The target is a NIPSNAP domain-containing protein from Halieaceae: MKNVLLAVLLLLPLGAMAQEDYSWGSYWSVTSVDTMDGRFDDYIADLKKNWRRSLEMQKKDGHVLSYRMFANADKRMGEPDLWLFVEHKSAGSAYDLPYDYWEKMADKLWGSTEKGDKANVKRGELRTIMSSTLLREFDFK

The starting binder is a nanobody (VHH): QVQLQESGGGLVQPGGSLRLSCAASGSSISVYPMGWYRQPPGKQREWVATILPGGSAYYADSVKGRFAISRDNAKNTVYLQMNDLKPEDTAVYYCNAPEDYGPSWGQGTQVTVSS

Structure prediction before any mutation:
Amino acid sequence: MKNVLLAVLLLLPLGAMAQEDYSWGSYWSVTSVDTMDGRFDDYIADLKKNWRRSLEMQKKDGHVLSYRMFANADKRMGEPDLWLFVEHKSAGSAYDLPYDYWEKMADKLWGSTEKGDKANVKRGELRTIMSSTLLREFDFK
Amino acid sequence: QVQLQESGGGLVQPGGSLRLSCAASGSSISVYPMGWYRQPPGKQREWVATILPGGSAYYADSVKGRFAISRDNAKNTVYLQMNDLKPEDTAVYYCNAPEDYGPSWGQGTQVTVSS
């Protein structure tokens, strides 16, 4: 009995046994941000005007599932001011949007891709990106 | 704000190889997903590849198995190794850093695949 149990354990792939305790959910791309001194409210206004509108369009068109924003309520040195979460169907879908979709969105939101490029430069004056992380949600069974 | 400069393009025969470089300045790329797009003559710019800060990479179907994206954070540089090049790979190649609501772009480097 002892030798049979040992042989069975040696033959099982570790990944297959781990699947009994949990299931995988959505992917979340998470950007953490530190705003320039005195620019927090300006950055929030920029997010509302540009980031939120782009994500609402992507959500309506089925490219994004949801999004959430968290401000650091108890900031310590070295921590970000904000975490920006975007939920995706797959790891790849966060990064593979067709360029013509970006052009369509830029036209709708700013009137042109050139004006969208200028908005990107202005946003860079308001904050520093501290990290970009891909998370995968899981649930216990 | 990150600034990007592509290099390494050129003329190559079908079946040949090239390595593109994307030098970044103004910010460390270590925190960015970095990518490549290309614009073939008379066509729209299309996605090619993306590499995450942790090293996971994603590719368009048309280049899977032939192209490899990599990053060297110490040199603040992203690479695209292009093997088994075909005439349809002829394009201006652009490096990008995805941002909150749109990509930042370099100036592009021309790759021409012809006999």
């Amino acid at each position: 009995m002892k030798n049979v149990l040992l042989a069975v354990l040696l033959l099982l792939p570790l990944g297959a046994m781990a699947q009994e305790d949990y299931s995988w959910g959505s992917y979340w791309s998470v950007t953490s941000v530190d705003t320039m001194d005195g620019r927090f409210d300006d950055y929030i206004a920029d997010l509302k005007k540009n980031w939120r509108r782009s994500l609402e369009m992507q959500k309506k068109d089925g490219h994004v599932l949801s999004y959430r924003m968290f401000a650091n309520a108890d900031k310590r040195m070295g921590e970000p001011d904000l975490w920006l979460f975007v939920e995706h169907k797959s790891a790849g879908s966060a990064y593979d949007l067709p360029y013509d979709y970006w052009e369509k969105m830029a036209d709708k939101l700013w009137g042109s891709t050139e004006k969208g490029d200028k908005a990107n430069v202005k946003r860079g004056e308001l904050r520093t990106i501290m990290s970009s992380t891909l998370l995968r949600e899981f649930d216990f069974k | 704000q990150v600034q990007l400069q592509e290099s390494g393009g050129g003329l190559v025969q079908p079946g040949g190889s090239l390595r593109l470089s994307c030098a970044a300045s103004g910010s460390s790329i270590s925190v960015y997903p970095m990518g490549w797009y290309r614009q073939p003559p008379g066509k729209q710019r299309e996605w090619v590849a993306t590499i995450l800060p942790g090293g996971s990479a994603y590719y368009a179907d048309s280049v899977k198995g032939r192209f490899a994206i990599s990053r060297d954070n110490a040199k603040n540089t992203v690479y695209l190794q292009m093997n088994d090049l075909k005439p349809e790979d002829t394009a201006v190649y652009y490096c990008n850093a995805p941002e909150d609501y749109g990509p930042s772009w370099g100036q592009g480097t021309q790759v021409t695949v012809s006999s």

The site spans helices, strands and a loop. The binder's CDR1 lies along the target strand from Ile129 to Ser132, while CDR2 and the framework cover the region around target Tyr95 and Tyr99. CDR3 meets the target's aromatic Tyr43, Trp51, Trp102 and Trp110 and its positively charged Arg123 and Arg127. Numbering is sequential along each chain and follows no antibody scheme.

All structures and outcomes here are computed predictions, not laboratory measurements. Each design makes replacements in the working design, the best binder so far.

What does Y32R/Y58F/D100E do to the starting binder? Tyr32 rests on target Ile129, and Tyr58 on target Ala91. Asp100 hydrogen-bonds to target Tyr43 and Trp51 and forms salt bridges with both arginines.

Result: Computed binding goes up, and this becomes the working design. Arg32 only grazes the strand, while Phe58 adds contact with target Tyr95. Glu100 keeps the hydrogen bonds and the Arg127 bridge and settles against target Thr31, Trp51 and Leu84. Added packing may help, but no single replacement can take the credit.

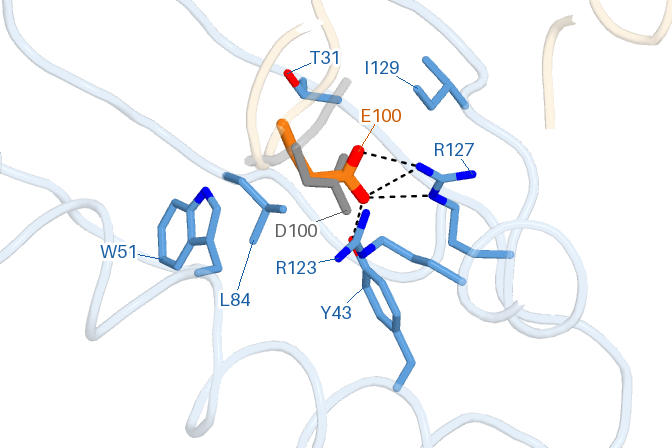
D100E near target Tyr43, Trp51 and Arg127, with the old side chain gray, the new one orange and target residues blue. Each close-up shows one of several predicted models, with close polar atoms joined by dashes; the text goes by what most predictions agree on, which may be fewer bonds.

How does V31T/Y101I fare? Val31 lies against target Met130 and Ser131, pairing backbones with Ser132. Tyr101 hydrogen-bonds to target Asp46 and Leu47 and also contacts Asn50, Trp51 and Arg123.

Result: The design ranks better, and both replacements are kept. Thr31 adds a hydrogen bond to the target's Met130 backbone. Ile101 gives up the tyrosine's bonds but reaches target Trp110, and its backbone bonds to Asn120. A hydroxyl plausibly suits the exposed strand backbone, and a nonpolar side chain the tryptophans.

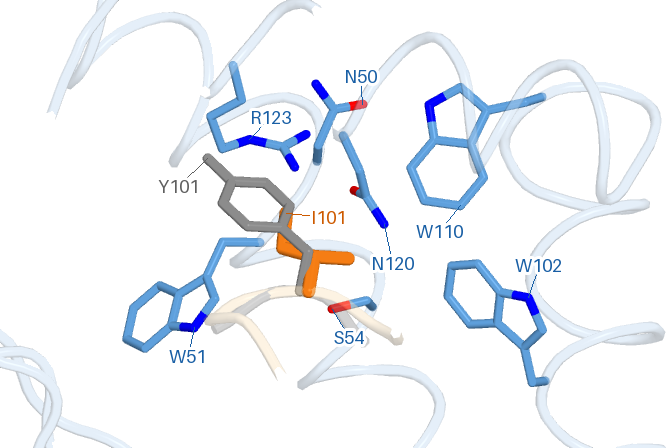
Y101I among target Asn50, Trp51, Trp110 and Arg123.

What follows from P33Q/E99D/I101L? Pro33 sits against target Tyr95 and Ser132, Glu99 pairs with target Arg127 and touches Ile129, and Ile101 lies among target Asn50, Trp51, Trp110 and Arg123.

Result: Predicted affinity falls, so the working design stands. Gln33 makes only glancing contact, Asp99 bridges both arginines but leaves Ile129, and Leu101 keeps its neighbours but loses the backbone bond to target Asn120. A looser fit may outweigh the added charge pairing.

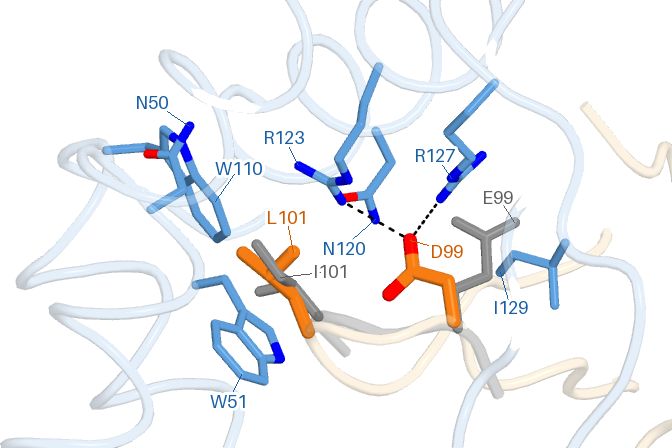
I101L and E99D with target Trp51, Trp110, Arg123 and Arg127.

What happens with P98K, at a CDR3 proline that has no steady contact with the target?

Result: The replacement is predicted to be tolerated, with no clear gain, and is not kept. Lys98 merely brushes target Ala94 and Trp102, probably too lightly to add much. Elsewhere, binder Thr31 shifts its strand contacts and backbone bonds to target Asn120 disappear.

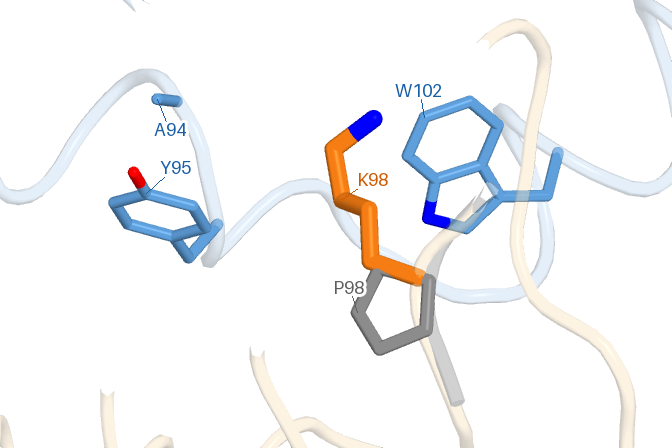
P98K near target Ala94, Tyr95 and Trp102.

How does T31S/L52Y compare? Thr31 bonds to the target's Met130 backbone, and Leu52 in CDR2 rests on target Tyr95 and Leu134.

Result: It ranks worse and is set aside. Ser31 lacks the Met130 bond. Tyr52 retains the leucine's partners, but binder Thr50 leaves target Tyr95 and binder Phe58 leaves target Ala91. Threonine's methyl group may orient its hydroxyl, or the bulky tyrosine may displace its neighbours.

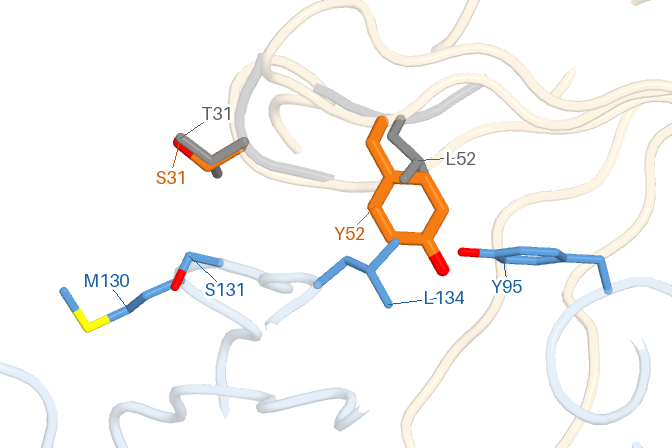
T31S and L52Y with target Tyr95, Met130, Ser131 and Leu134.

What is the effect of L52I/F58Y/E99K? Leu52 and Phe58 together cover target Ala91, Tyr95 and Leu134, while Glu99 pairs with target Arg127.

Result: Computed binding goes down sharply, and nothing is kept. Ile52 loses Leu134, Tyr58 slips off Ala91 and Tyr95, and Lys99 forms no salt bridge. Both poorer CDR2 packing and the charge reversal could contribute.

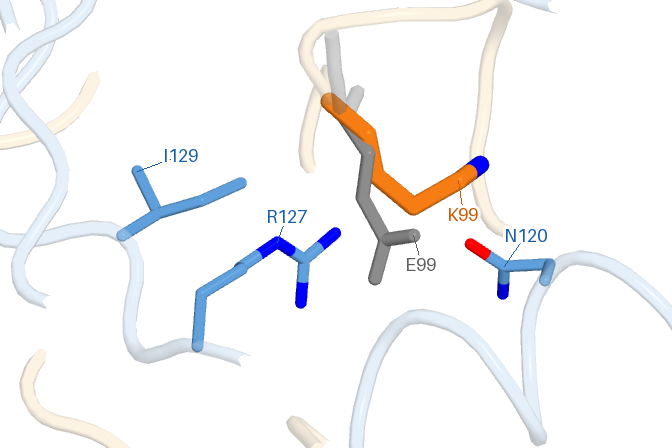
E99K beside target Asn120, Arg127 and Ile129.

Where does E99R/G102V rank? Glu99 contacts target Arg127 and Ile129, whereas Gly102 only skims target Trp102 and Asn120.

Result: It ranks about level with the working design, which stays. Arg99 puts a positive charge close to Arg127, while Val102 fits against target Trp102, Met105 and Trp110. New hydrophobic contact may be offsetting electrostatic repulsion.

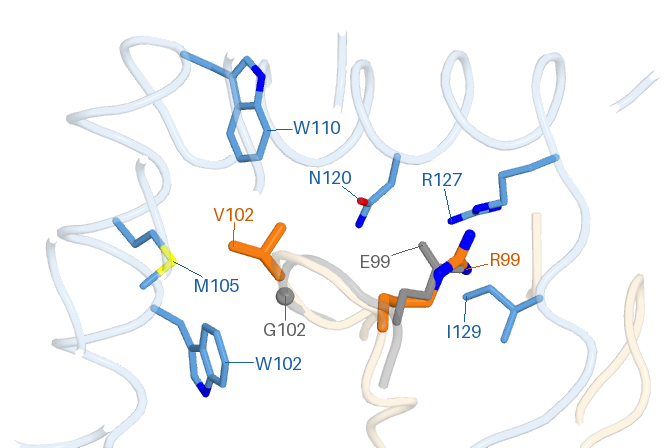
G102V and E99R with target Trp102, Met105, Trp110 and Arg127.

What does R32Y do on its own? Arg32 in CDR1 now lies against target Ile129, and the replacement restores the starting residue.

Result: The predicted effect is strongly negative, so Arg32 stays. Tyr32 still touches Ile129 and even bonds to its backbone, so its own contacts do not explain the drop. The cause may be indirect, since binder Glu100 loses packing against target Trp51 and binder Pro103 loses its bond to target Asn120.

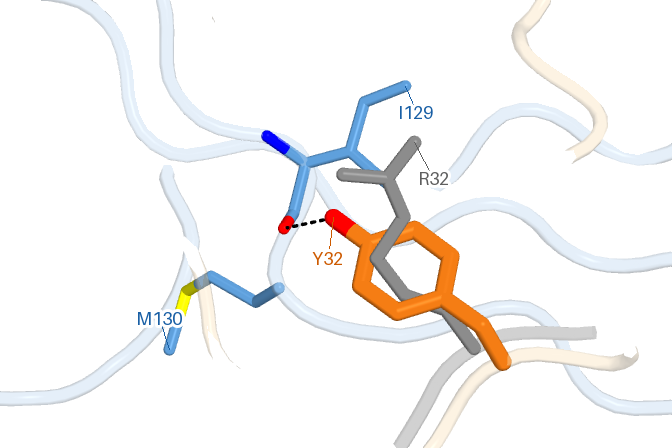
R32Y beside target Ile129 and Met130.

What comes of E99Q/I101D? Glu99 forms a salt bridge with target Arg127, and Ile101 contacts target Asn50, Trp51, Trp110 and Arg123.

Result: The pair is predicted to be damaging and is dropped. Gln99 holds Arg127 by a hydrogen bond only. Asp101 gains a salt bridge with Arg123 but remains against the tryptophans, where shielding its charge from water is probably costly.

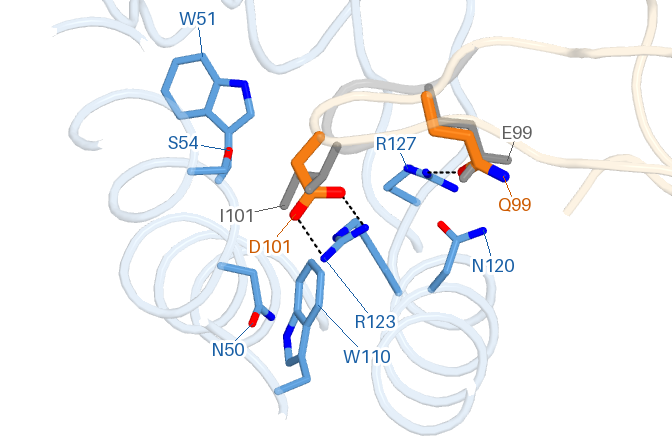
I101D and E99Q with target Trp51, Trp110, Arg123 and Arg127.

How does the interface respond to E99P/G102S? Glu99 pairs with target Arg127, and Gly102 lightly touches target Trp102 and Asn120.

Result: Computed binding goes down, leaving the working design unchanged. Neither new residue makes firm contact, and the backbones of binder Ile101 and Pro103 release Asn120, although binder Ser104 bonds to it instead. The salt bridge seems to be lost with little in return.

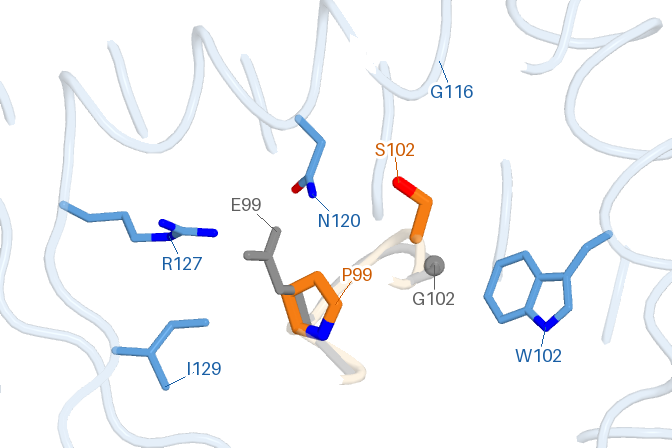
E99P and G102S near target Trp102, Asn120 and Arg127.

What does E100G change? Glu100 pairs with target Arg127, hydrogen-bonds to Tyr43 and Trp51, and nestles against Trp51, Leu84 and Arg123.

Result: Predicted affinity falls steeply, and Glu100 is retained. Glycine makes no lasting contact with the target. Because the replacement comes alone, it suggests that the acidic side chain anchors CDR3, though added loop flexibility may also matter.

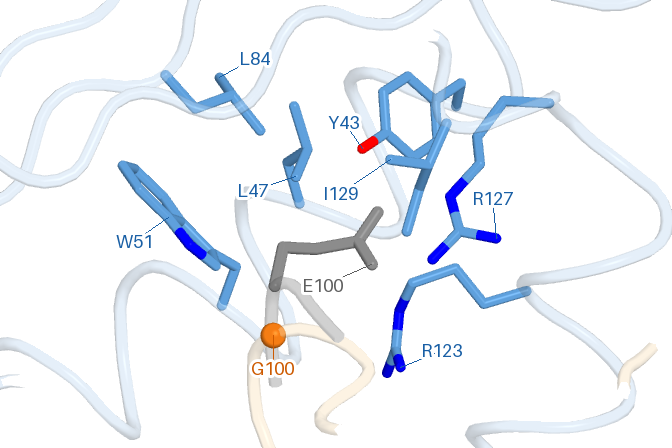
E100G among target Tyr43, Trp51, Leu84 and Arg127.

How does G102L fare? Binder Gly102, having no side chain, makes only faint contact with target Trp102 and Asn120.

Result: Predicted affinity rises, and Leu102 joins the working design. It reaches target Met105, Ala106, Trp110 and Gly116, and its backbone bonds to Asn120. Binder Ile101 cedes its contacts with Trp110 and Asn120, while binder Tyr37 gains a hydrogen bond to target Trp102. Leucine likely fills a hydrophobic space that glycine leaves empty, as valine appears to do and serine does not.

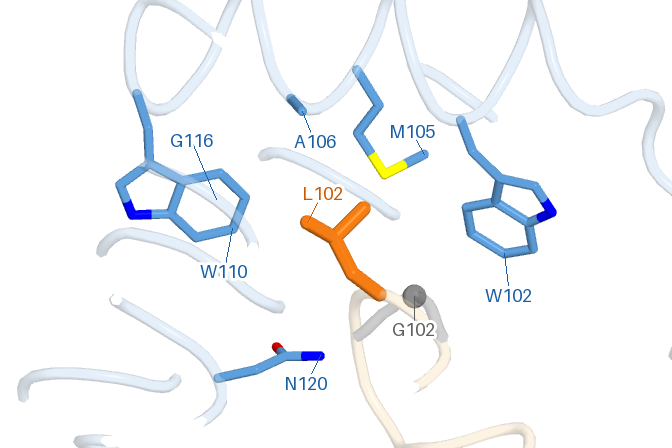
G102L with target Met105, Ala106, Trp110 and Gly116.

What happens with P33A/E100D? Pro33 rests on target Tyr95 and Ser132, and Glu100 engages target Tyr43, Trp51, Leu84 and Arg127.

Result: Computed binding is essentially unchanged, and the pair is not adopted. Ala33 trades packing for a backbone bond to Ser132. Asp100 shifts its packing to target Ile129 but preserves the hydrogen bonds and salt bridge, suggesting that the carboxylate matters more than side-chain length.

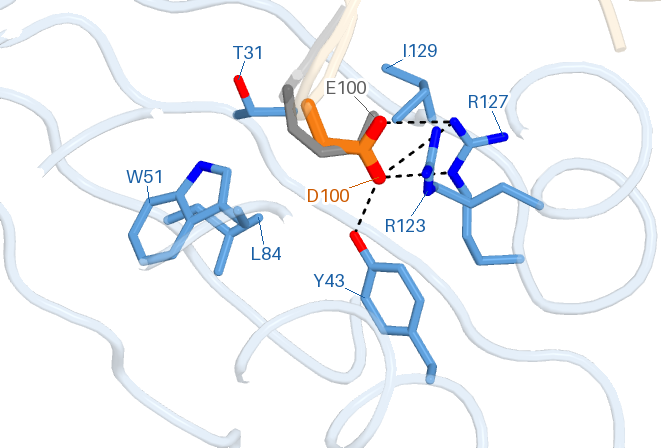
E100D near target Tyr43, Trp51, Arg127 and Ile129.

How does P33D/E100S/I101Y compare? Pro33 touches target Tyr95 and Ser132, Glu100 links target Tyr43 and Arg127, and Ile101 lies against target Asn50, Trp51 and Arg123.

Result: It ranks far worse and is discarded. Asp33 bonds to Ser132 but leaves Tyr95, and Tyr101 extends to target Ser54 and Trp110. Ser100 bonds to target Trp51 and Gln58 but loses Tyr43 and Arg127. The missing carboxylate is a likely cause, as with E100G, although the other replacements may contribute.

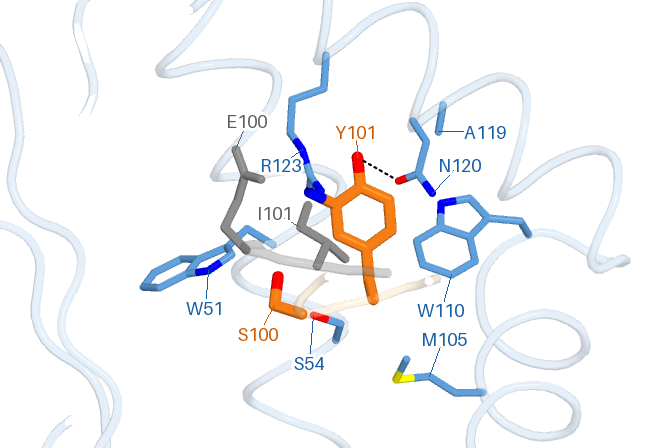
I101Y and E100S with target Trp51, Ser54, Trp110 and Arg123.

What does I101Y do alone, where isoleucine contacts target Asn50, Trp51 and Arg123?

Result: The predicted effect is negative, so Ile101 stays. Tyr101 hydrogen-bonds to target Asp46, Asn50 and Arg123, yet binder Glu100 loses touch with target Leu84. The contacts give no clear explanation, though the larger ring may disturb the neighbouring anchor.

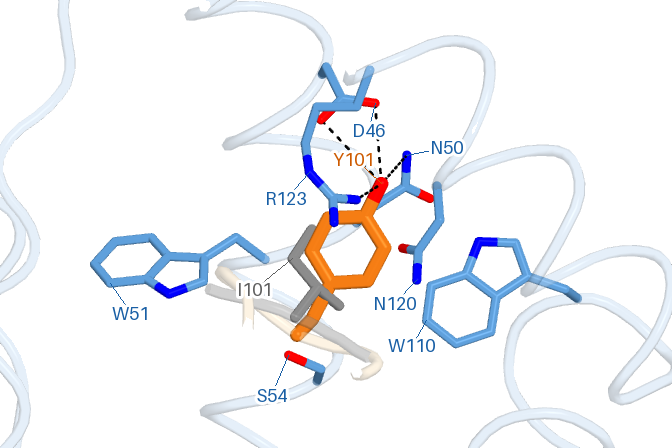
I101Y among target Asp46, Asn50, Trp51 and Arg123.

The best design carries V31T/Y32R/Y58F/D100E/Y101I/G102L. It ranks far better than the start, and its interface is predicted with confidence.

Final sequence: QVQLQESGGGLVQPGGSLRLSCAASGSSISTRPMGWYRQPPGKQREWVATILPGGSAFYADSVKGRFAISRDNAKNTVYLQMNDLKPEDTAVYYCNAPEEILPSWGQGTQVTVSS

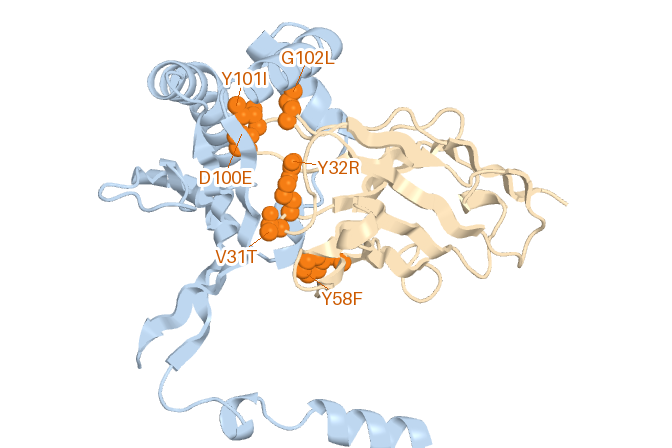
The whole final complex, with the target pale blue, the binder pale orange and side chains that differ from the start as orange spheres.

The predictions favor a CDR3 with acidic residues followed by nonpolar ones. Binder position 100 needs a carboxylate facing target Tyr43 and Arg127, with aspartate apparently able to stand in for glutamate. Binder Glu99 also pairs with Arg127, though its contribution is never isolated. Isoleucine suits position 101 beside target Trp51, and leucine suits position 102 against target Met105 and Trp110.

Outside CDR3, they favor Arg32 and, less certainly, Thr31 along the target strand. Binder Pro33, Leu52 and Phe58 supply nonpolar contact around target Tyr95, while framework Tyr37, Arg45 and Trp105 cover target Tyr99. The predictions argue against removing the acid at binder position 100 or restoring tyrosine at 32 or 101, even when it brings extra hydrogen bonds. More tentatively, they discourage a charge at 101, looser CDR2 packing and giving up the salt bridge at 99 without compensation.